The surface this binder covered on its target, an ERCC4 domain-containing protein from the TACK group, was a largely hydrophobic patch formed by helices and an adjoining strand, with charged residues at its rim. The minibinder, 92 residues long, lay across it with its first and third helices. Every structure and outcome here reflects a computed prediction of the interface, and none was measured in a lab.

Target sequence: MIVVDIHEPRYIAEALSRKGVQVSIRKLDVGDYIIGELGIERKSVKDFYRSIIDGRLFDQLKRLSDAYSNNLLILEGDVMNFLSKSGNPKSILGGIITIILGFNTKLLYSRDIDETIEILHIIWRKIRFSRKRMVIRYKPKIMSLEDRLVYILQGFPGIGDKLARNVLNHYRTLRNFINTTISELSSIEGIGEKKAREIYRVITADYRKLKYSSR

Starting binder: DKSDIENIIFAIIIILINLFFMAMKNGDSKSYKIIKEILEILKYLKKYAKEKGMDLLVFVLEYVLEQIKKYVKKNFDDDDDDYEEIIEILDS

Here is the predicted structure of the unmutated complex.
């Protein structure tokens, strides 16, 4: 299902419905679309530039991020034409870089309304046919030793923040964890035999065999 | 259509910037190989845009590469082997 804000063009909701998407039209306090837990803002290049020069862009992004922990900005329009006529093209480019670097907001570019519809449809398909996602983790430059232990554990398949802390409480040290057995791993709440075997496979993998066989 | 081609290349640039910063934040050895490839693609797109007379797209790519360079200089230790390789690509 895609929730569409009542102020969005009816064309979008109608096109999504023709693609087999269940559409719910509601007034949204923040954002233009909701797909699962993803909040989406659609913003024209002109409106994006206006938000920059009026000093409103960061407040708008903060509202989006406060309302939806997982959120996306779709920048829509003929951006090259707009930049060619702009006296300040660096403002648009700077705004884009700032979003990608400094906010927990994903950014995508769409050339027109029809591409926006395709983007929304693709996102809906991916969320509807949910699969385990590879978790992309950050390399923090400054980290407490406690946070580093949790970070290392989260590198293992199926181990998130909460489970990593439980595992560390059980084993107390990384050395004890590395010396584990599948049976001991399986005794921990949240770790079944399948997950325990996946974790154990990582612990015991021979790096040199993997490197040569992947070629 | 020239405008359509330039906007398609712009879309590719946005995707590459997102992938670059995601890979920088991930920070494993596989991610650094991807970073180097992304930077080579961005430099190739700049060369292509220059050869096609796409002056505004060249400006976009120069701005993007300069912002990437600033980010790398801020967020790496300058004695890191990956830092030196990344900076060498950016400066070449």
């Amino acid at each position: 299902m895609i929730v569409v804000d009542i102020h969005e063009p009816r064309y979008i909701a109608e096109a999504l419905s023709r693609k087999g998407v269940q559409v719910s039209i509601r007034k949204l306090d923040v954002g233009d679309y909701i797909i699962g837990e993803l909040g989406i803002e659609r913003k024209s290049v002109k409106d994006f530039y206006r938000s920059i020069i009026d000093g409103r862009l960061f407040d708008q992004l903060k509202r989006l991020s406060d309302a939806y922990s997982n959120n996306l900005l779709i920048l829509e329009g003929d951006v090259m034409n707009f930049l060619s006529k702009s006296g300040n093209p660096k403002s648009i480019l700077g705004g884009i870089i700032t979003i990608i670097l400094g906010f927990n907001t994903k950014l995508l570019y769409s050339r027109d309304i029809d591409e926006t519809i395709e983007i929304l449809h693709i996102i809906w398909r991916k969320i509807r046919f949910s699969r385990k996602r590879m978790v992309i983790r950050y390399k923090p430059k400054i980290m407490s030793l406690e946070d580093r232990l949790v970070y290392i554990l989260q590198g293992f398949p199926g181990i998130g923040d909460k489970l990593a802390r439980n595992v560390l409480n059980h084993y107390r040290t990384l050395r004890n964890f590395i010396n584990t057995t599948i049976s001991e791993l399986s005794s921990i709440e949240g770790i079944g035999e399948k997950k325990a075997r996946e974790i154990y496979r990582v612990i015991t993998a021979d790096y040199r065999k993997l490197k040569y066989s992947s070629r | 259509d020239k405008s359509d081609i330039e906007n398609i290349i712009f879309a590719i640039i946005i995707i590459l910037i997102n992938l670059f910063f995601m890979a920088m934040k991930n920070g494993d050895s596989k991610s650094y190989k991807i970073i180097k490839e992304i930077l080579e693609i961005l430099k190739y797109l700049k060369k292509y845009a220059k050869e096609k007379g796409m002056d505004l797209l060249v400006f976009v790519l120069e701005y993007v590469l300069e912002q990437i360079k600033k980010y790398v200089k801020k967020n790496f230790d300058d004695d890191d082997d990956d830092y030196e390789e990344i900076i060498e690509i950016l400066d070449s």

Each mutant was built from and compared with the best design so far, which I call the template. Substitutions always refer to the binder.

The first mutant combined Leu56 to Gln, Leu57 to Glu, Phe59 to Glu and Tyr71 to Phe, all in helix 3. On the target, Leu56 had touched Met80, Leu83 and Ser84; Leu57, Met80; Phe59, Pro89, Lys90 and Leu93; and Tyr71, Leu101. For predicted binding, the set was severely detrimental. No reliable complex emerged, probably because polar and charged groups had replaced side chains covering a greasy surface.

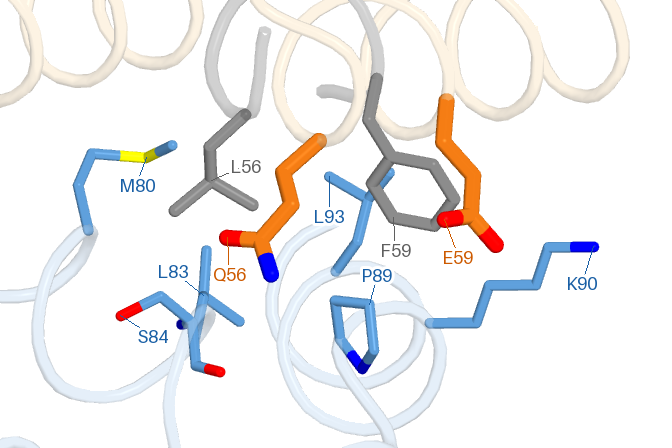
Leu56 to Gln and Phe59 to Glu near target Met80, Leu83, Pro89 and Leu93, with old side chains in gray, new ones in orange and target residues in blue. Throughout, dashed lines are the polar contacts of just the one model drawn; the text goes by what most predictions agree on, which may be fewer bonds.

Next came Asn18 to His and Lys25 to Arg, in helix 1. Asn18 had touched target Ile100 and hydrogen-bonded to the backbone of Leu107, while Lys25 had rested against target Tyr138. Predicted engagement was reduced relative to the template. His18 kept the old contacts and added packing against target Lys106 and Leu107, but Arg25 found no lasting partner and binder Phe10 left target Leu93. Those losses may have outweighed the gain.

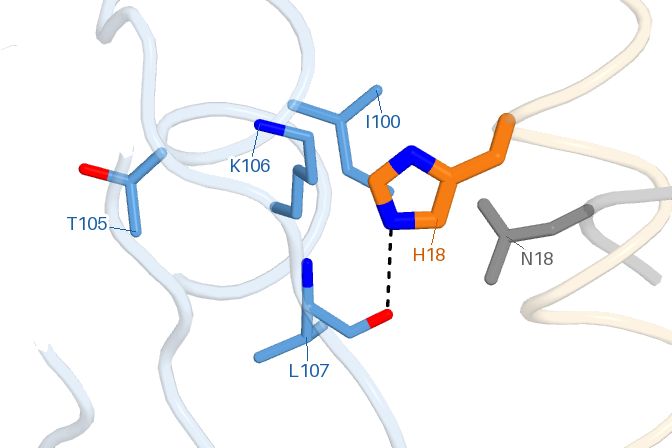
Asn18 to His beside target Ile100, Lys106 and Leu107.

Another mutant carried Asn7 to Ala, Asn26 to Asp, Leu56 to Ser and Tyr63 to Pro. Asn7, in helix 1, had hydrogen-bonded to target Asp78, Tyr109 and the Met80 backbone, and Asn26 had grazed target Lys139. In helix 3, Leu56 had sat by target Met80, and Tyr63 had covered target Lys90, Leu93 and Gly94. The predicted verdict was strongly unfavorable, and the binder could not be placed with confidence. A helix-breaking proline and the loss of hydrophobic bulk at 56 were plausible causes, though neither was tested alone.

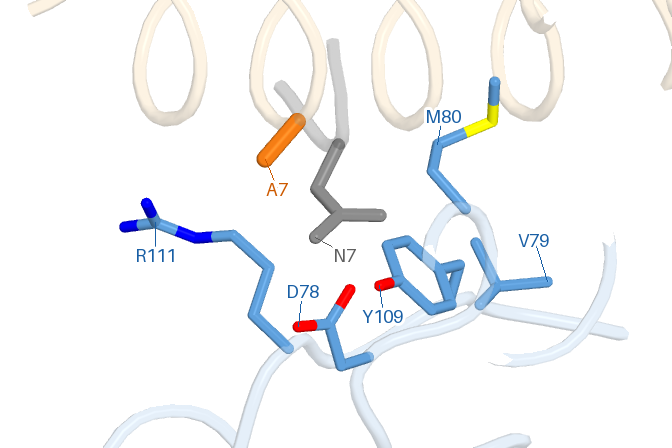
Asn7 to Ala, overlaid on the template's pose, near target Asp78, Met80, Tyr109 and Arg111.

Lys25 to Glu was paired with Asp80 to Pro. Lys25 had touched target Tyr138, and the binder's Asp80 sat in a loop with no regular target partner. The modelled consequence for complex formation was negligible. Neither new residue held on to the target, and binder Gln67 lost target Ile97, suggesting that the Tyr138 and Ile97 contacts contributed little.

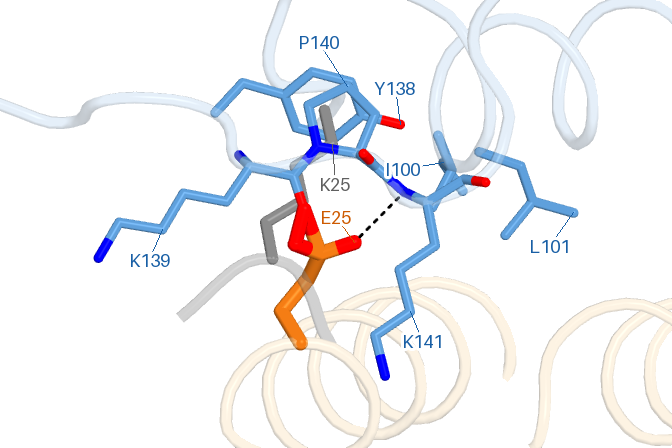
Lys25 to Glu near target Tyr138, Lys139 and Lys141.

Helix 1 then received Glu6 to Arg, Ile8 to Glu, Ala11 to Gln and Ile17 to Val. The old residues had touched, respectively, target Met80, Arg111, Tyr109, and Ile97 with Ile100. This mutant was predicted to bind about as strongly as the template. Arg6 stayed on target Met80, Glu8 formed a salt bridge with Arg111, Gln11 hydrogen-bonded to Glu115 and the Tyr109 backbone, and Val17 kept only Ile100. Exposed polar bonds often gain little because they replace bonds to water, which may have applied here.

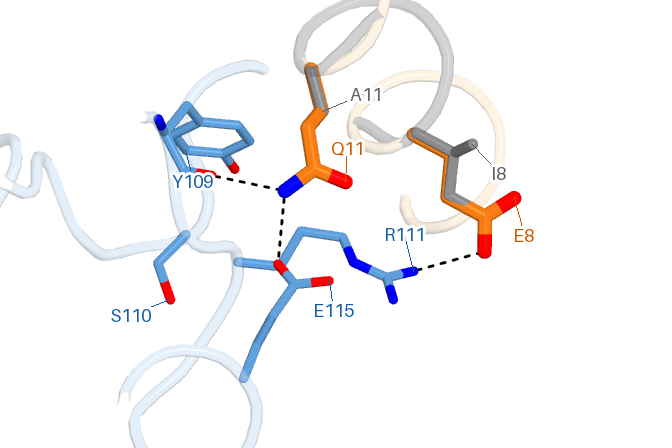
Ala11 to Gln and Ile8 to Glu beside target Tyr109, Arg111 and Glu115.

The following mutant had Ala11 to Leu, Phe21 to Tyr, Met22 to Tyr and Gln67 to Tyr. Ala11 had touched target Tyr109, Phe21 target Ile100 and Leu101, and Gln67 target Ile97, while Met22 had no persistent contact. The combination was highly detrimental to predicted binding. The existing contacts at these positions survived, and Tyr67 added target Leu101 and a hydrogen bond to Thr98. However, binder Phe10 and Ile14 lost target Leu93 and Ile96, so the added bulk may have shifted helix 1 on the hydrophobic patch.

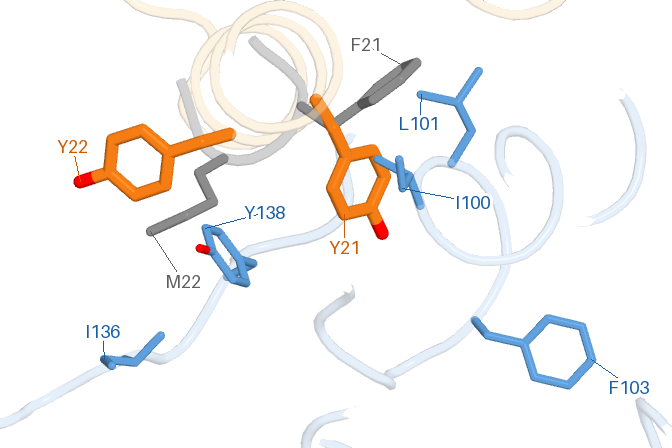
Phe21 to Tyr and Met22 to Tyr near target Ile100, Leu101 and Tyr138.

Ala11 to Gly was then tried with Leu56 to Met. Ala11 had faced target Tyr109, and Leu56 had met target Met80, Leu83 and Ser84. Predicted engagement improved, and this mutant became the template. Gly11 only brushed target Tyr109, while Met56 kept Met80 and Leu83 and exchanged Ser84 for Pro89. Flexible, nonpolar methionine may have fitted that hydrophobic spot better, although the glycine could also have contributed.

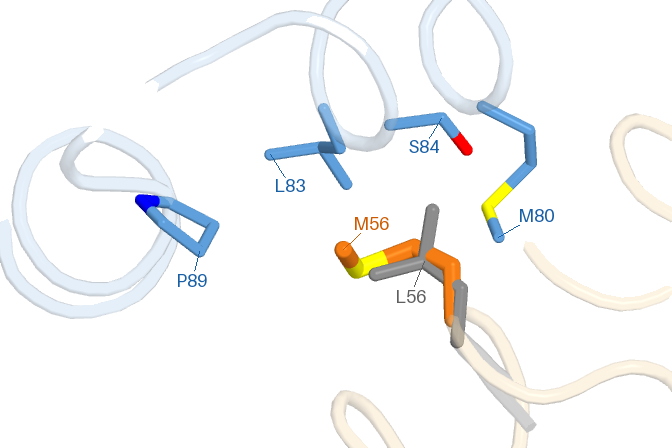
Leu56 to Met among target Met80, Leu83, Ser84 and Pro89.

On this template came Ile8 to Thr and Lys25 to Arg. Ile8 had leaned on target Arg111, and Lys25 by now had no consistent partner. The predicted verdict was neutral. Thr8 hydrogen-bonded to target Arg111 and Arg25 just reached Ile100, apparently an even trade at the edges of the interface.

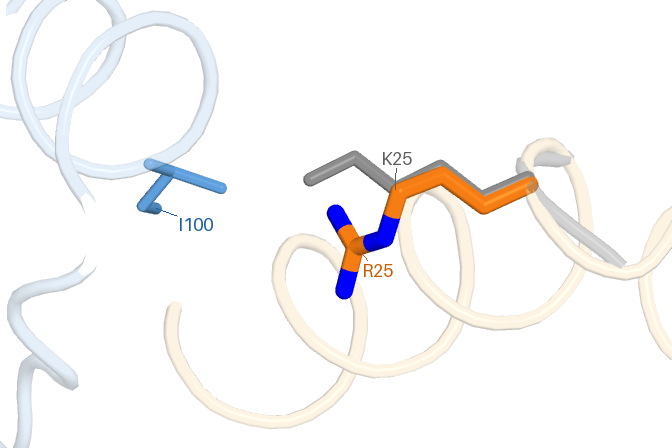
Lys25 to Arg near target Ile100, with the old binder overlaid on the new pose.

Ile8 to Thr was also combined with Asn18 to His. Ile8 had contacted target Arg111, and Asn18 target Ile100 and the Leu107 backbone. The pair made essentially no difference to modelled complex formation. Thr8 again bonded to target Arg111, while His18 preserved the backbone hydrogen bond and packed against Ile100 and Leu107. Histidine thus seemed able to do the asparagine's job.

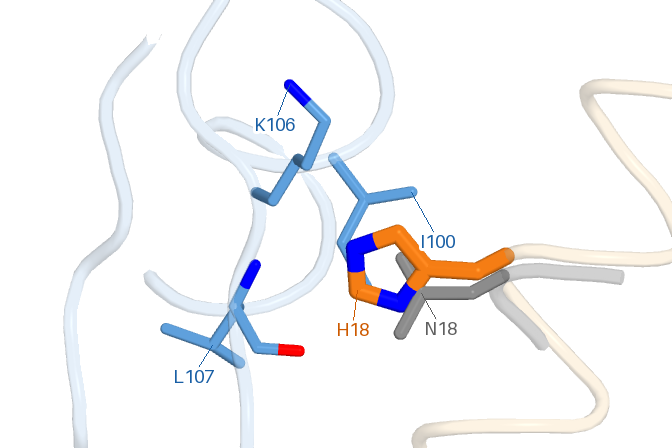
Asn18 to His next to target Ile100, Lys106 and Leu107.

Asn7 to Ile came with Tyr63 to Val. Asn7 had hydrogen-bonded to target Asp78, Tyr109 and the backbone of Val79 and Met80, and Tyr63 had lain over target Lys90, Leu93 and Gly94. The mutant was predicted to bind far less strongly than the template, with no dependable docking arrangement. Valine probably could not cover what the ring had, and branched isoleucine may have fitted poorly at 7.

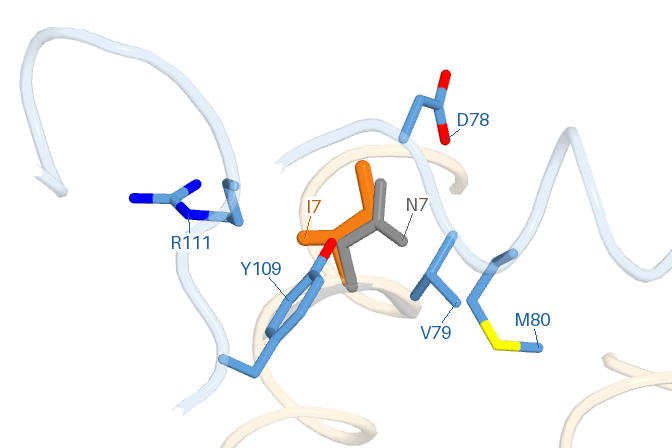
Asn7 to Ile, overlaid on the template's pose, among target Asp78, Val79, Met80 and Tyr109.

Another set in helix 1 was Ile8 to Leu, Phe10 to Ala, Ile17 to Leu and Asn18 to Glu. On the target, Ile8 had touched Arg111; Phe10, Val79, Met80 and Tyr109; Ile17, Ile97 and Ile100; and Asn18, Ile100 and the Leu107 backbone. For predicted binding, this was very detrimental, and the complex remained uncertain. Removing the Phe10 ring probably left a cavity, and glutamate at 18 would have put a charge beside hydrophobic residues.

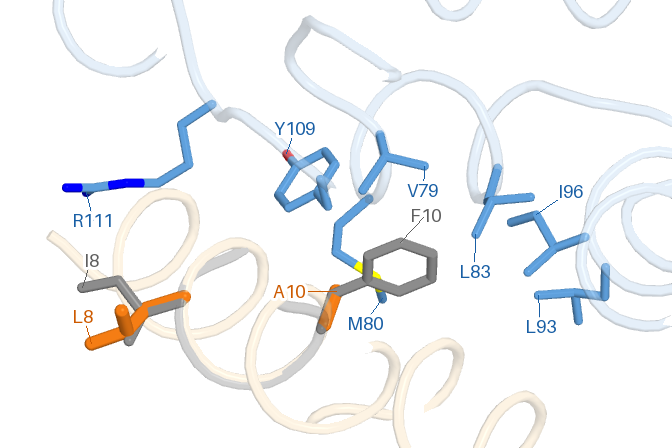
Phe10 to Ala and Ile8 to Leu, overlaid on the template's pose, near target Val79, Met80, Tyr109 and Arg111.

Then came Asn7 to Ala, Asn18 to His, Phe21 to Ala and Ile68 to Leu. Asn7 had held its hydrogen bonds around target Asp78 and Tyr109, Asn18 had bonded to the target Leu107 backbone, and Phe21 had covered target Ile100 and Leu101. Ile68, in helix 3, had no regular contact. Predicted engagement improved, making this the new template.

Ala7 touched only target Arg111, His18 kept the backbone bond, and Ala21 and Leu68 made glancing contacts. Elsewhere, binder Asp4 gained a salt bridge with target Arg111, Phe20 reached target Leu101 and Tyr63 reached target Ile97, while binder Glu6, Ile8 and Ile14 lost contacts. Smaller side chains at 7 and 21 may have let the helices settle differently, but no substitution could be credited alone. Asn7's hydrogen bonds were evidently dispensable here.

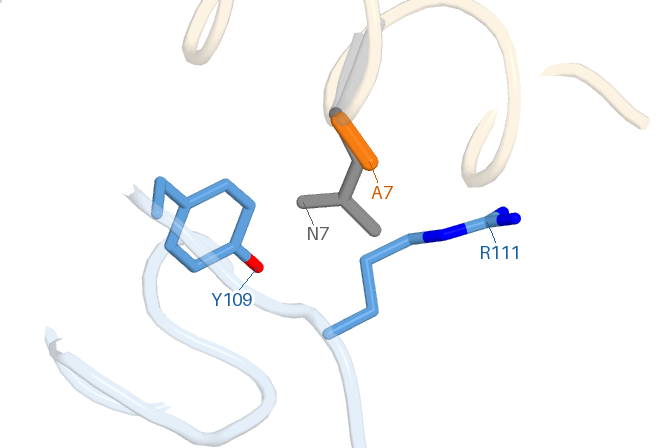
Asn7 to Ala by target Tyr109 and Arg111, with the old binder overlaid on the new pose.

Met54 to Phe was tested with Tyr71 to His. Met54 lay in a loop without a stable target contact, and Tyr71 had touched target Leu101. The computed verdict was neutral. Phe54 likewise found no partner and His71 still met target Leu101, so a smaller ring seemed sufficient there.

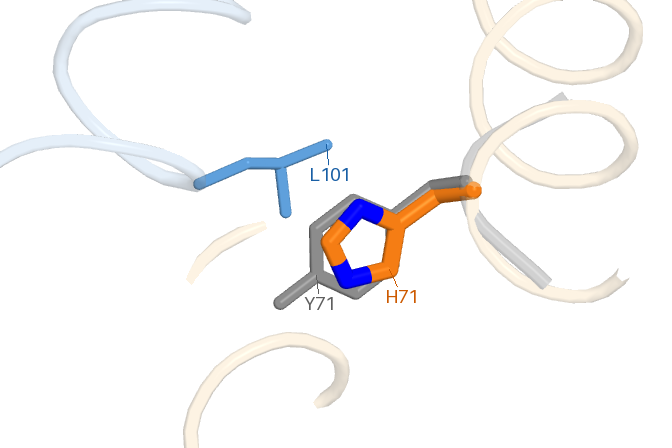
Tyr71 to His against target Leu101.

The next pair was His18 to Tyr and Tyr63 to Leu. His18 had touched target Ile100 and Leu107, bonding to the latter's backbone, and Tyr63 had spanned target Lys90, Leu93, Gly94 and Ile97. The predicted consequence for complex formation was a large loss, with no trustworthy placement of the binder. Tyrosine at 18 may have been too long to keep the backbone bond, and leucine at 63 lacked a flat ring to lay over the target's glycine.

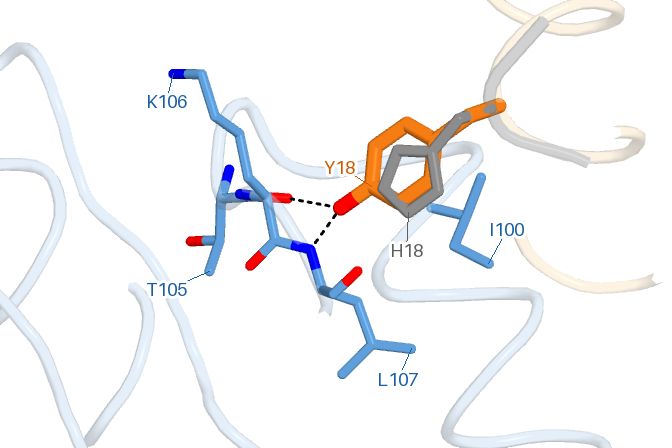
His18 to Tyr beside target Ile100, Lys106 and Leu107.

A further mutant carried Ile14 to Leu, Ile17 to Val, Lys25 to Arg and Leu68 to Phe. Ile14 had touched target Leu107 and Ile17 target Ile100, Leu68 had skimmed target Leu101, and Lys25 had been free. It was predicted to bind less strongly than the template. Leu14 switched to target Tyr109, Val17 touched Ile97 and Ile100, Arg25 bonded to Asn104, and Phe68 had no lasting contact. Binder Tyr63 lost target Ile97, but the contacts did not clearly explain the decline.

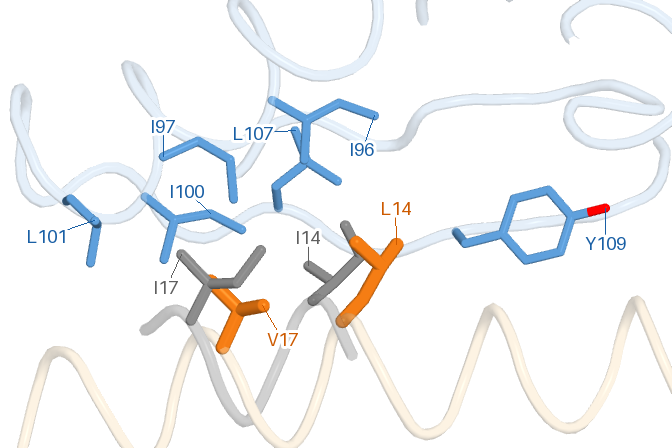
Ile14 to Leu and Ile17 to Val near target Ile97, Ile100, Leu107 and Tyr109.

Ile8 to Thr and Lys25 to Arg were tried again on this template, where neither old residue consistently touched the target. For predicted binding, the pair was neutral. Thr8 remained free, and Arg25 hydrogen-bonded to the backbone of target Ile100 and Leu101, perhaps gaining too little to pay for ordering a long, flexible side chain.

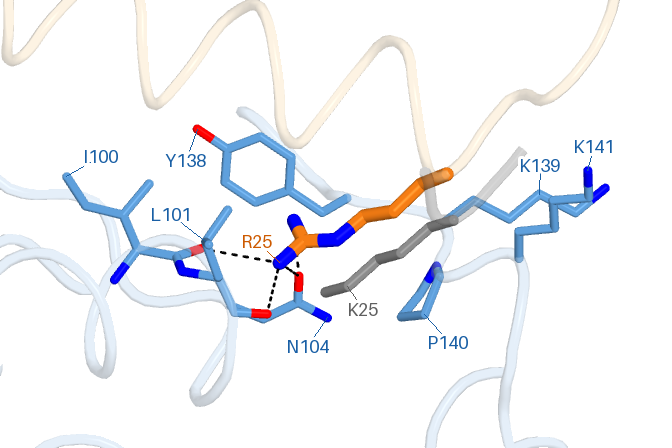
Lys25 to Arg near target Ile100, Leu101 and Asn104.

Ala7 to Phe was combined with Phe20 to His, both in helix 1. Ala7 had touched target Arg111, and Phe20 target Leu101. Predicted engagement was greatly reduced. Phe7 contacted target Tyr109, Arg111 and Glu115, while His20 lost Leu101, which binder Leu68 now touched more fully. Crowding at 7, the loss of a hydrophobic ring at 20, or both could have been responsible.

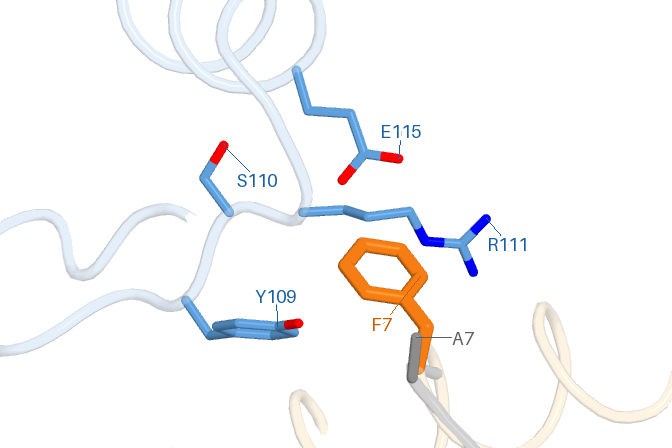
Ala7 to Phe beside target Tyr109, Arg111 and Glu115.

The best design overall carried Asn7 to Ala, Ala11 to Gly, Asn18 to His, Phe21 to Ala, Leu56 to Met and Ile68 to Leu. It was predicted to bind far better than the start, with a confidently modelled interface.

Final binder: DKSDIEAIIFGIIIILIHLFAMAMKNGDSKSYKIIKEILEILKYLKKYAKEKGMDMLVFVLEYVLEQLKKYVKKNFDDDDDDYEEIIEILDS

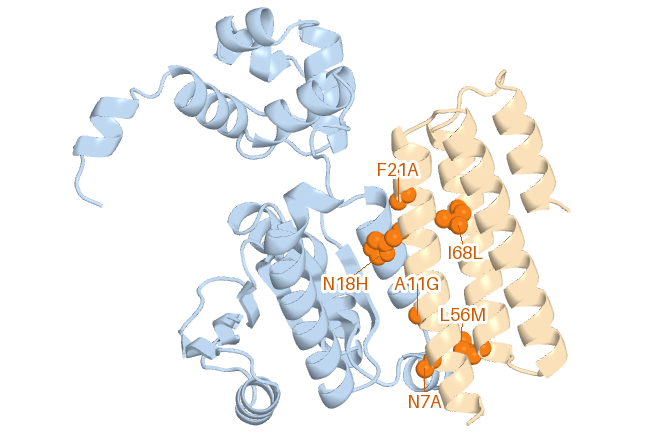
The whole final complex, with the target in pale blue, the binder in pale orange and side chains differing from the start as orange spheres.

For this target, the predictions favored broad hydrophobic coverage, though the evidence for each position came from combined substitutions. Helix 3 did best with Met56 and Leu57 around target Met80, Phe59 and Val60 over target Leu93, and Tyr63 across target Gly94 and Ile97. Helix 1 supplied Phe10 against target Val79, Met80 and Tyr109, isoleucines at 14 and 17 against target Leu107 and Ile100, and Phe20 against target Leu101. The favored polar contacts were a bond from His or Asn at 18 to the target Leu107 backbone and a salt bridge from Asp4 to target Arg111. Small residues at 7, 11 and 21 accompanied the gains, while 8, 25, 54 and 71 tolerated change.

The predictions disfavored mutants with polar residues at 56, 57 or 59, large hydrophobic ones at 7, Glu or Tyr at 18, His at 20, or no aromatic ring at 10 or 63. Extra hydrogen bonds at the rim brought no predicted benefit.